The nanobody covered a surface of the minor tail protein where an exposed strand runs between helices, with hydrophobic patches on either side and charged residues around the rim. The structures and binding effects described here are model predictions, and experiments might show something different.

The target sequence was: MAYQKSYRTVVPLEPGTDRDVALWLVRESFERKAEGDALVLVEFAHRDVDAADLPPKAEKQLGRPLTDFEFVEYTGVGRRAEAV

The starting nanobody was: AVQLQASGGGFVQPGGSLRLSCAASGFTVRYYIMGWFRQAPGKEREFVSAINFALSITYYADSVKGRFTISRDNSKNTVYLQMNSLRAEDTATYYCARIYFLDFGADNYEDDVDVWGQGTQVTVSS

Backbone model:
């Protein structure tokens, strides 16, 4: 079992998406993933990313022009819970 | 309890169409990443398609792009997979899934599945 794990996702968002809702949902997903790894999420951050920095196959995976979206990278760190 | 019920599989000739449905209970699909995976006999389960919590944003495996369309009906709490131009290689058990997150360029999304549905069989044969 890993002592610490990092989590990362880039989510395409349509303009007008409620950014606070998106943030909450991704954080909750990282928390559930960390719990499944027997870890506790201890760091969570996000930043906007330029389409030019996306993986080479991003537009093909989406099937739509990258200019249709805003992109947010979410990162997190899960760490083993301290004994209580 | 969170549950996913997939349906709509069946037998179809090559070139035919089927629509799969995934009805969710215990959560609202609008706020989650939902997807489809498939497993053919003797093969690993593979990613097919996903739709994120923004309705217009969809993802497809290269092998199904242009032929399959994922969609969501929030009023019915249901996700669909419209499968057109079906081929023998599409024969598989199809699974609906709720996904923690989906990273672009990743090859293995199965480890990011939160909840699996029951499978529905699709058979494409002459």
């Amino acid at each position: 079992m890993a002592y610490q794990k990092s989590y990362r996702t880039v989510v395409p968002l349509e303009p007008g998406t409620d950014r606070d809702v998106a943030l909450w949902l991704v954080r909750e997903s990282f928390e559930r993933k960390a719990e499944g790894d027997a870890l506790v999420l201890v760091e969570f951050a996000h930043r906007d990313v330029d389409a030019a920095d996306l993986p080479p196959k991003a537009e093909k995976q989406l099937g739509r022009p990258l200019t249709d979206f805003e992109f947010v990278e979410y990162t997190g760190v899960g760490r083993r819970a301290e004994a209580v | 309890a969170v549950q996913l019920q997939a349906s709509g599989g069946g037998f179809v000739q090559p070139g035919g169409s089927l629509r799969l449905s995934c009805a969710a209970s215990g959560f609202t699909v609008r706020y989650y990443i939902m997807g489809w995976f498939r497993q053919a006999p003797g093969k690993e389960r593979e990613f097919v398609s996903a739709i994120n919590f923004a309705l217009s944003i969809t993802y497809y495996a290269d092998s199904v792009k242009g032929r399959f369309t994922i969609s969501r009906d929030n009023s019915k709490n249901t996700v669909y997979l419209q499968m057109n131009s079906l081929r023998a290689e599409d024969t598989a058990t199809y699974y609906c899934a709720r996904i923690y997150f989906l990273d672009f360029g990743a090859d293995n999304y199965e480890d990011d599945v939160d909840v699996w549905g029951q499978g529905t069989q699709v058979t494409v044969s002459s």

Residues are numbered sequentially along each chain, without an antibody numbering scheme. Every substitution was made in the binder, and each design was built from and compared with the current lead, initially the starting nanobody.

Per the model, Tyr59→Glu moved binding downward from the starting level. In CDR2, the tyrosine ring had rested against the target's Pro12 and Leu62. The glutamate variant could not be placed reliably, but a short, charged side chain is plausibly a poor partner for these nonpolar residues.

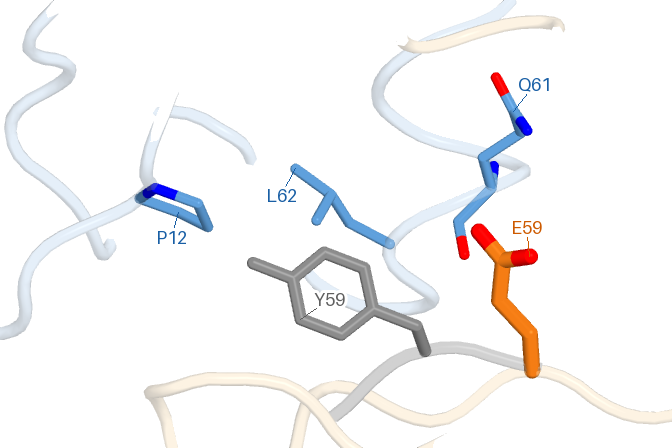
Tyr59→Glu is shown near target Pro12, Gln61 and Leu62, with the old side chain in gray, the new one in orange and target residues in blue. These views use one predicted model apiece and draw its polar contacts as dashes; only those that persist from model to model count as bonds in the text.

Next to the current lead, the Tyr100→Glu variant was predicted to bind about equally well. This CDR3 tyrosine had lain against target Lys33. A carboxylate might trade ring contact for attraction to the lysine, but the variant's pose was too uncertain to confirm that. Tyrosine was kept.

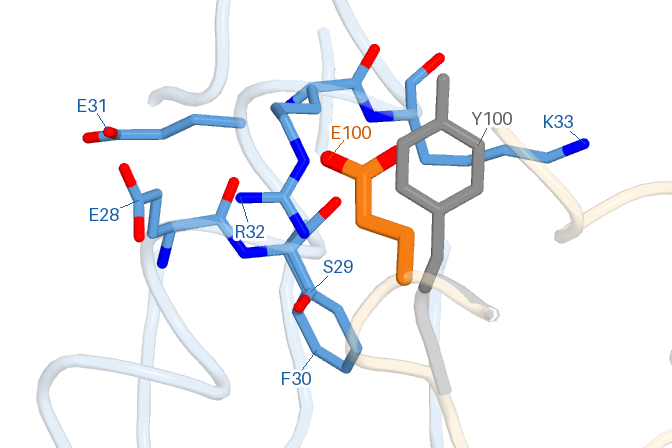
The Tyr100→Glu variant is laid onto the earlier design's pose, beside target residues Glu28 through Lys33.

The Leu55→Phe variant was expected to keep roughly the affinity of the current lead. The CDR2 leucine had made no consistent contact, whereas phenylalanine reached target Leu13, Thr17, Ala22 and Leu25. The contacts did not explain why this extra packing brought no benefit, and the lead stayed unchanged.

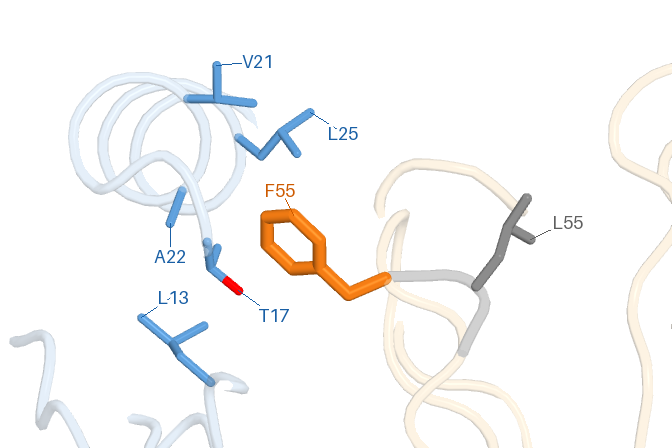
Leu55→Phe is shown among target Leu13, Thr17, Ala22 and Leu25, with the old binder laid onto the new pose.

With Asp103→Phe, the modelled complex held together less tightly than that of the current lead. The CDR3 aspartate had formed a salt bridge with target Arg8. No dependable pose emerged for the variant, but phenylalanine cannot supply that charge pairing, which probably contributed to the loss.

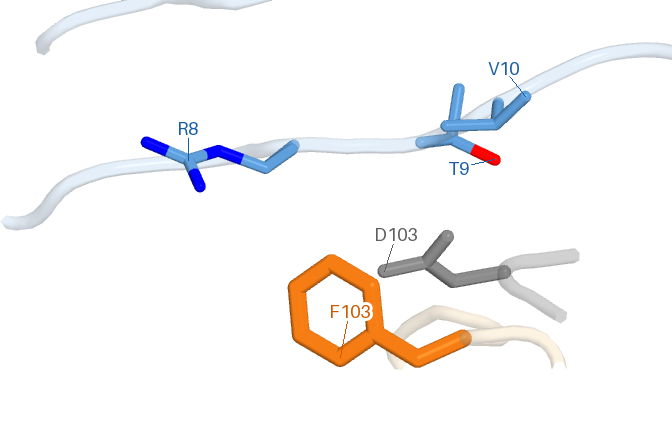
Asp103→Phe is shown beside target Arg8, Thr9 and Val10.

After Tyr31→Arg, predicted binding rose far above that of the current lead. The CDR1 tyrosine had lacked a steady partner. Arginine lay against target Trp24 and formed a salt bridge with target Glu28, suggesting that its long, positively charged side chain suited an aromatic ring with an acid nearby. Elsewhere, binder Tyr32 gained contact with target Arg32, while binder Lys65 lost its hydrogen bond to the backbone of target Lys60. This design became the current lead.

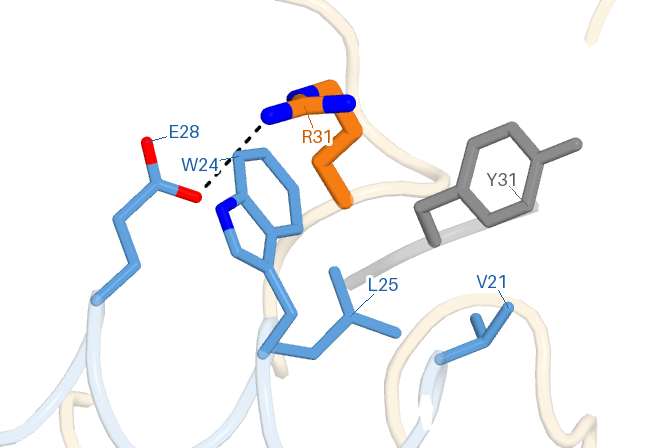
Tyr31→Arg is shown with target Val21, Trp24, Leu25 and Glu28.

Compared with the new lead, the Asp112→Arg variant was computed to bind far worse. The CDR3 aspartate had only grazed target Lys33, and the variant's position was unresolved. So light a contact hardly explained the size of the loss, although replacing a negative charge with a positive one near a lysine could have introduced repulsion.

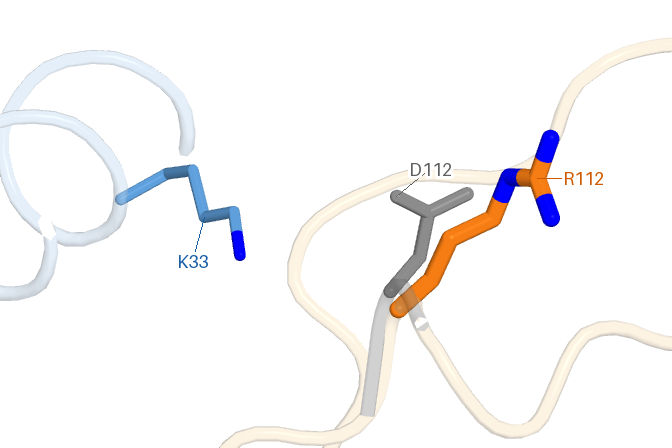
Asp112→Arg is shown near target Lys33.

The Asp103→Glu + Phe104→Trp variant was predicted to lose a great deal of affinity. In the lead, Asp103 paired with target Arg8, and Phe104 sat in a hydrophobic pocket lined by target Val10, Pro12, Leu54, Pro55, Ala58, Leu62 and Phe71. Both substitutions preserved chemical character while adding size, so crowding was a possible cause. With no trustworthy pose and two simultaneous changes, neither could be blamed individually.

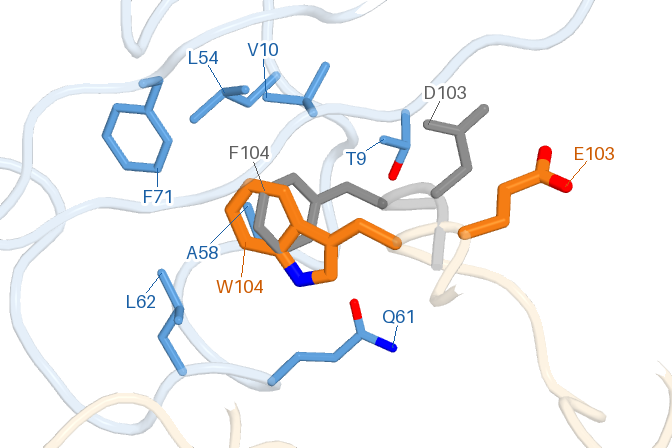
Asp103→Glu + Phe104→Trp is shown with target Thr9, Val10, Leu54, Ala58, Leu62 and Phe71.

The complex carrying Phe101→Ser was modelled as much less tight than that of the current lead. This CDR3 ring had bridged the target's strand, at Tyr7 and Thr9, and its helix, at Phe30 and Lys33. The variant could not be positioned with confidence, but a small, polar serine would probably leave that space unfilled.

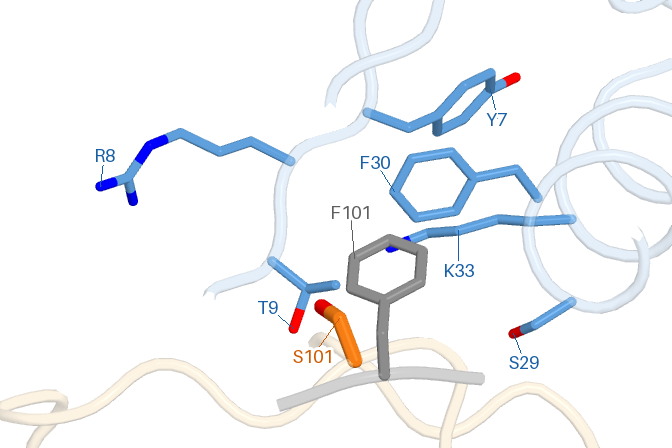
Phe101→Ser is shown among target Tyr7, Thr9, Phe30 and Lys33.

According to the model, Leu102→Phe + Phe104→Leu shifted binding upward. In CDR3, residue 102 kept its backbone hydrogen bond to target Thr9, and its new ring met target Gln61. Leu104 touched less of the pocket than phenylalanine had, retaining target Val10, Ala58, Leu62 and Phe71, but its backbone now hydrogen-bonded to that of Val10. The backbone of binder Asp103 also gained a hydrogen bond to target Thr9, so the loop may have settled more closely along the strand.

In CDR2, Ala54 and Leu55 picked up target Leu25 and Leu13 respectively, while Phe53 left target Leu25 and Val26. The binder's framework Asp62 also lost its packing against target Lys60. This comparison could not divide the credit between the substitutions, and both were carried forward in the new lead.

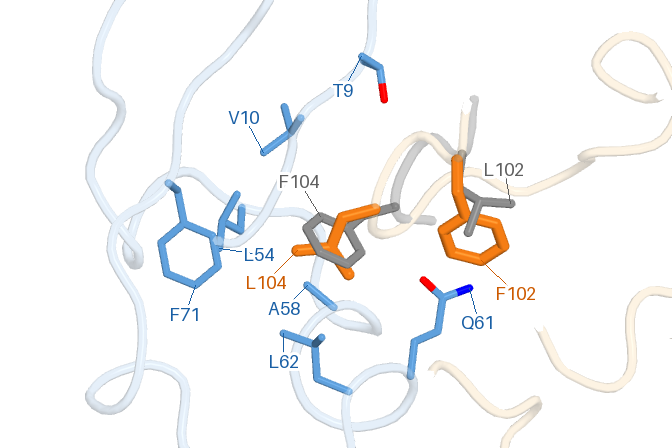
Leu102→Phe + Phe104→Leu is shown with target Thr9, Val10, Ala58, Gln61, Leu62 and Phe71.

Against that lead, the Gly105→Leu variant was predicted to bind worse. The CDR3 glycine had made a backbone hydrogen bond to target Gln61. Leucine's backbone bonded to target Lys57 instead, and its side chain reached target Arg8, Val10 and Pro55. Binder Phe53 regained target Leu25, but the recently acquired packing by binder Ala54, Leu55 and Phe102 disappeared. Accommodating a side chain here apparently cost more elsewhere than it returned locally.

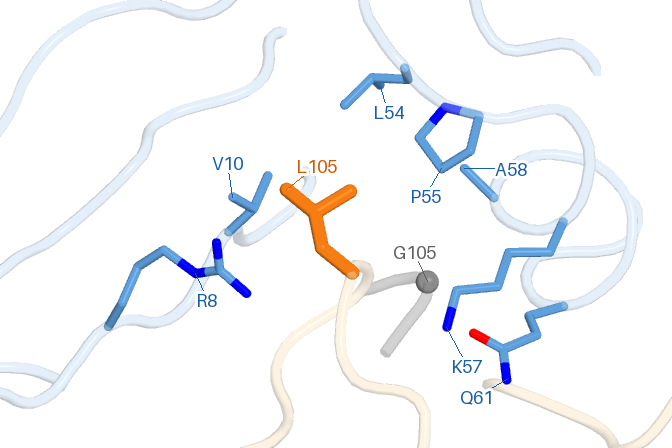
Gly105→Leu is shown beside target Arg8, Val10, Pro55, Lys57 and Gln61.

The Phe101→Gly + Gly105→Tyr variant was expected to suffer a large loss of affinity. It removed the ring lying between target Tyr7, Thr9, Phe30 and Lys33, and added bulk where glycine had bonded to target Gln61. Its binding geometry remained uncertain. The result agreed with the earlier serine substitution at binder position 101, though either change could have contributed.

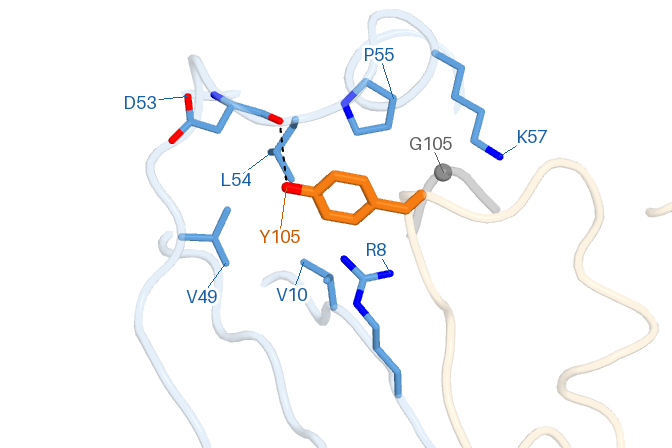
Gly105→Tyr, from the paired design, is shown near target Arg8, Val10, Asp53, Leu54 and Pro55.

With Gly105→Tyr alone, the computed complex was less tight than that of the current lead. Tyrosine contacted target Arg8, Val10, Leu54 and Pro55 and hydrogen-bonded to the backbone of target Asp53, replacing glycine's bond to Gln61. Binder Phe53 and Ile57 gained contact with target Leu25 and Glu14 respectively, but binder Ala54, Leu55 and Phe102 lost packing, just as with leucine. The drop was smaller than for the preceding pair, implying that removing Phe101 had added to the damage there.

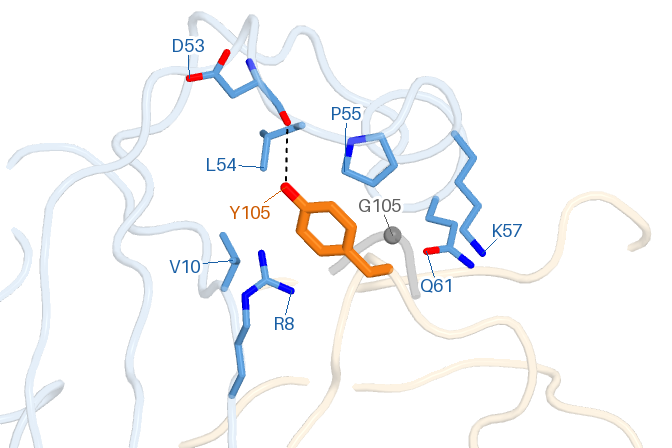
Gly105→Tyr is shown with target Arg8, Val10, Asp53, Leu54, Pro55 and Gln61.

After Tyr100→Ile + Asp111→Met, modelled binding fell steeply. In the lead's CDR3, Tyr100 lay along target Arg32 and Lys33 and made a backbone hydrogen bond to target Ser29, while Asp111 only brushed that same lysine. The variant gave no reliable structure. Because glutamate had been tolerated at position 100 in an earlier background, loss of the ring was not an obvious explanation, and the cause remained open.

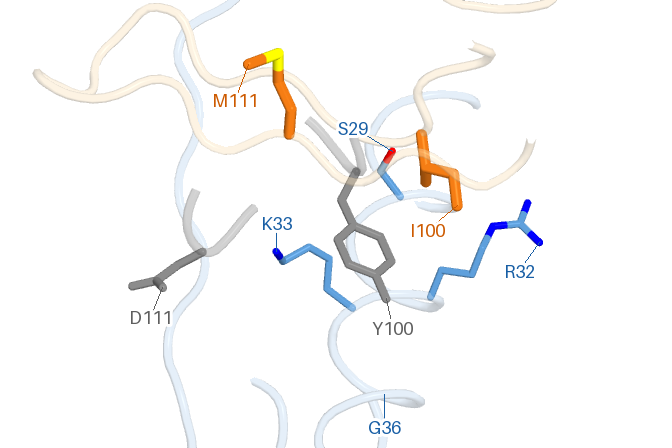
Tyr100→Ile + Asp111→Met is shown near target Ser29, Arg32, Lys33 and Gly36.

Relative to the current lead, the Phe101→Val + Tyr109→Asn variant was predicted to bind far worse. Valine still touched target Thr9 and Phe30 but no longer reached Tyr7 or Lys33. Further along CDR3, asparagine lost the tyrosine's hydrogen bond to target Gln61. Binder Ala54 and Leu55 also lost packing, and binder Asp103 its backbone bond to target Thr9. A salt bridge from binder Asp112 to target Lys33 and renewed contact by binder Phe53 evidently did not compensate. Both shortened side chains may have mattered.

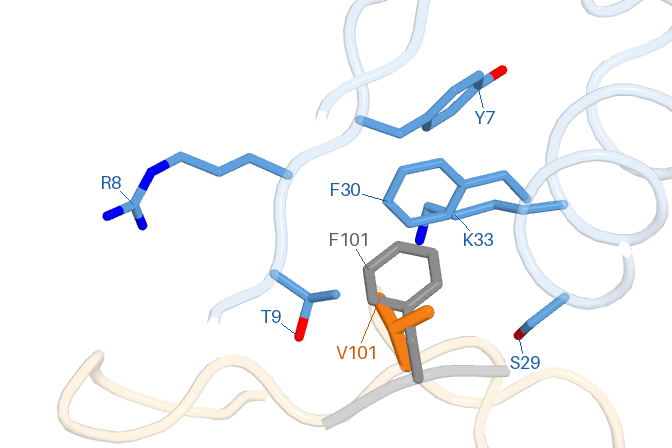
Phe101→Val is shown among target Tyr7, Thr9, Phe30 and Lys33.

The Ser56→Gly variant was computed to gain affinity. The CDR2 serine had made only marginal contact with target Glu14, and glycine had no consistent partner, so the contacts did not explain the gain. Glycine may have let the loop adopt a more comfortable backbone conformation. This design became the current lead.

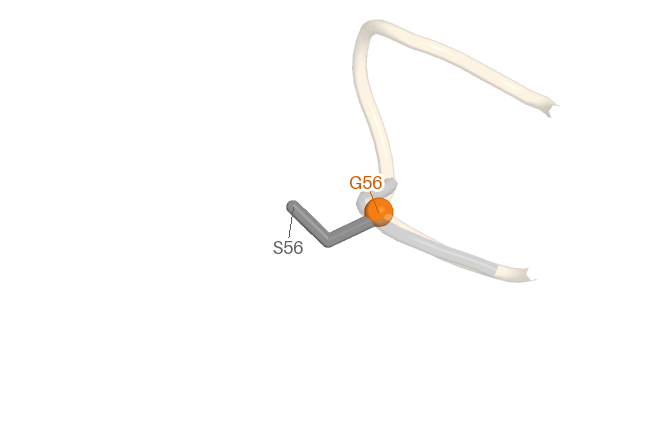
Ser56→Gly is shown with no target residue close enough to be drawn.

With Leu55→Ile + Ala106→Glu, the predicted complex was far less tight than that of the new lead. Leu55 had rested on target Leu13 and Ala22, whereas isoleucine, which branches nearer the backbone, merely skimmed target Val11, Pro12, Leu13 and Thr17. In CDR3, the backbone hydrogen bond of residue 106 moved from target Lys57 to Gln61. Binder Ile57 gained target Glu14, but binder Ala54 left target Leu25 and binder Asp103 lost its backbone bond to target Thr9. Either substitution could have unsettled the fit.

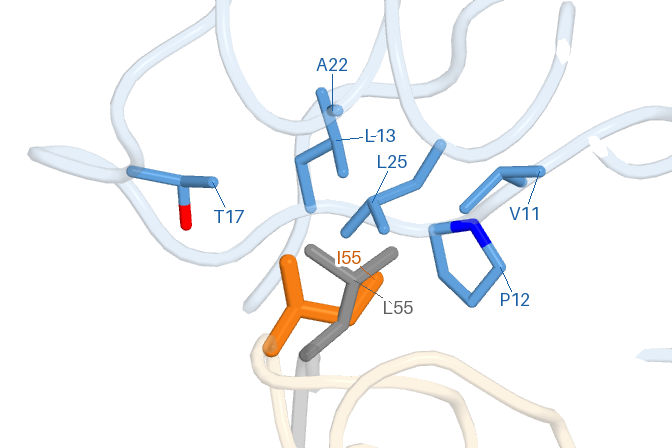
Leu55→Ile is shown beside target Val11, Pro12, Leu13, Thr17 and Ala22.

Per the model, Asp103→Gly lowered binding. In the current lead, the aspartate paired with target Arg8, lay against target Thr9, and made hydrogen bonds to Thr9 and the backbone of Val10. Glycine retained only a faint touch on Thr9, and neighbouring binder Leu104 lost both its backbone bond and its packing with target Val10. The aspartate therefore seemed to help hold the loop against the strand as well as supplying charge.

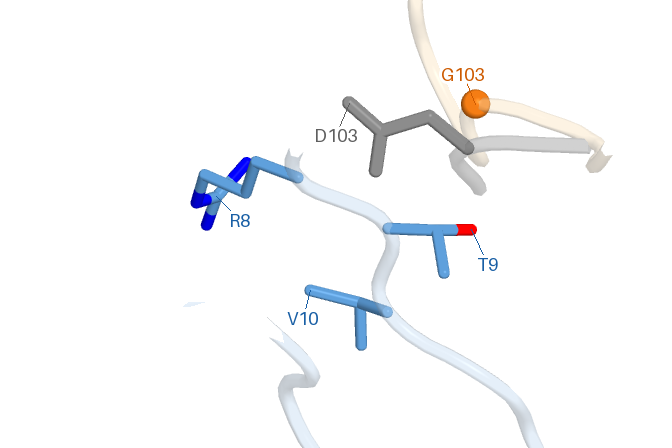
Asp103→Gly is shown with target Arg8, Thr9 and Val10.

Next to the current lead, the Leu55→Met + Phe102→Gln variant was predicted to bind far worse. Binder Leu55 had sat against target Leu13 and Ala22, while binder Phe102 had leaned on target Gln61 and hydrogen-bonded through its backbone to target Thr9. A more flexible methionine or a polar glutamine might have held these contacts less well, but the variant's pose was uncertain and the two effects could not be separated.

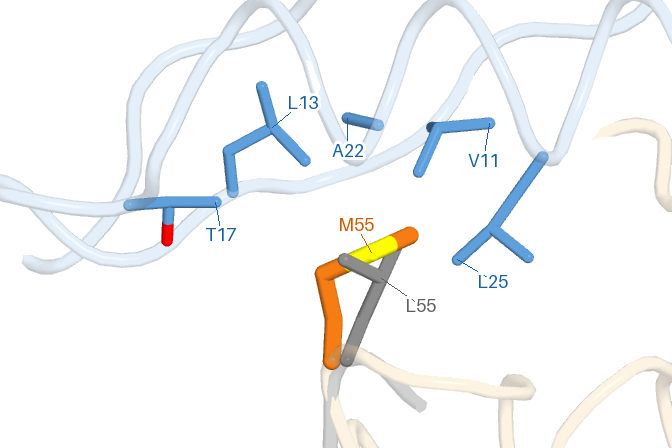
Leu55→Met is shown near target Val11, Leu13, Thr17, Ala22 and Leu25.

The Leu104→Phe variant was expected to lose affinity relative to the current lead. The restored ring reached target Pro12 and Pro55 in addition to leucine's partners, but the backbone bond to target Val10 vanished, as did that from binder Asp103 to target Thr9. Relief of a close approach between the positive charges of binder Arg98 and target Arg32 was apparently not enough to compensate. This isolated change supported leucine at position 104, probably because its smaller size permitted backbone pairing.

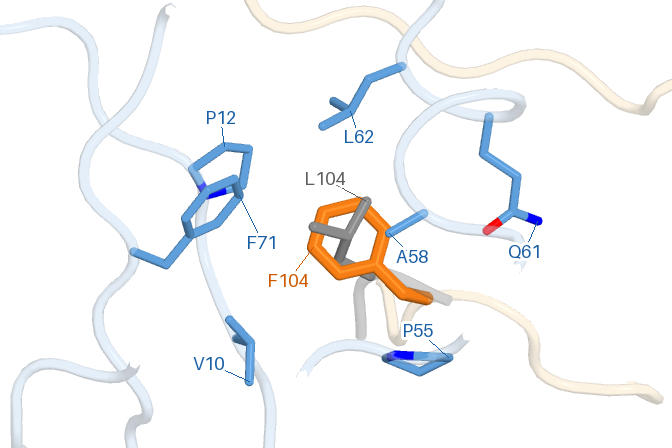
Leu104→Phe is shown among target Val10, Pro12, Pro55, Ala58, Leu62 and Phe71.

The best design overall carried Tyr31→Arg + Ser56→Gly + Leu102→Phe + Phe104→Leu. It was predicted to bind far better than the starting nanobody, and its interface was modelled with confidence.

Its sequence was: AVQLQASGGGFVQPGGSLRLSCAASGFTVRRYIMGWFRQAPGKEREFVSAINFALGITYYADSVKGRFTISRDNSKNTVYLQMNSLRAEDTATYYCARIYFFDLGADNYEDDVDVWGQGTQVTVSS

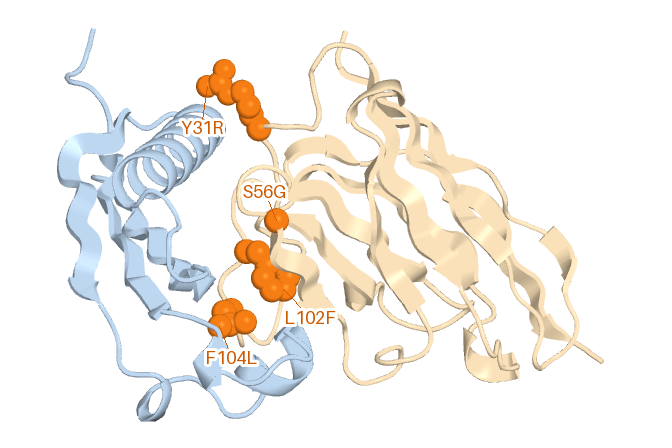
The whole final complex is shown with the target in pale blue, the binder in pale orange and the side chains that differ from the start as orange spheres.

For this target, the predictions favored a CDR3 lying closely along the exposed strand. Its core was a large hydrophobic ring at binder position 101, between target Tyr7 and Phe30, an aspartate at 103 facing target Arg8, and a leucine at 104 that entered the hydrophobic pocket while its backbone paired with target Val10. Phenylalanine at 102 accompanied this arrangement, though its own contribution was never isolated. Outside CDR3, the model preferred arginine at binder position 31 against target Trp24, tyrosine at 59 against target Pro12 and Leu62, and glycine at 56.

The predictions argued against shrinking binder residue 101, removing the acid at 103, enlarging leucine at 104 or replacing glycine at 105 with a bulky residue. They also disfavored a negative charge at binder position 59 and a positive one at 112, near target Lys33. Extra side-chain contact alone was a poor guide: it brought no predicted gain at binder position 55, and at 104 and 105 it came with lost backbone hydrogen bonds and weaker predicted binding.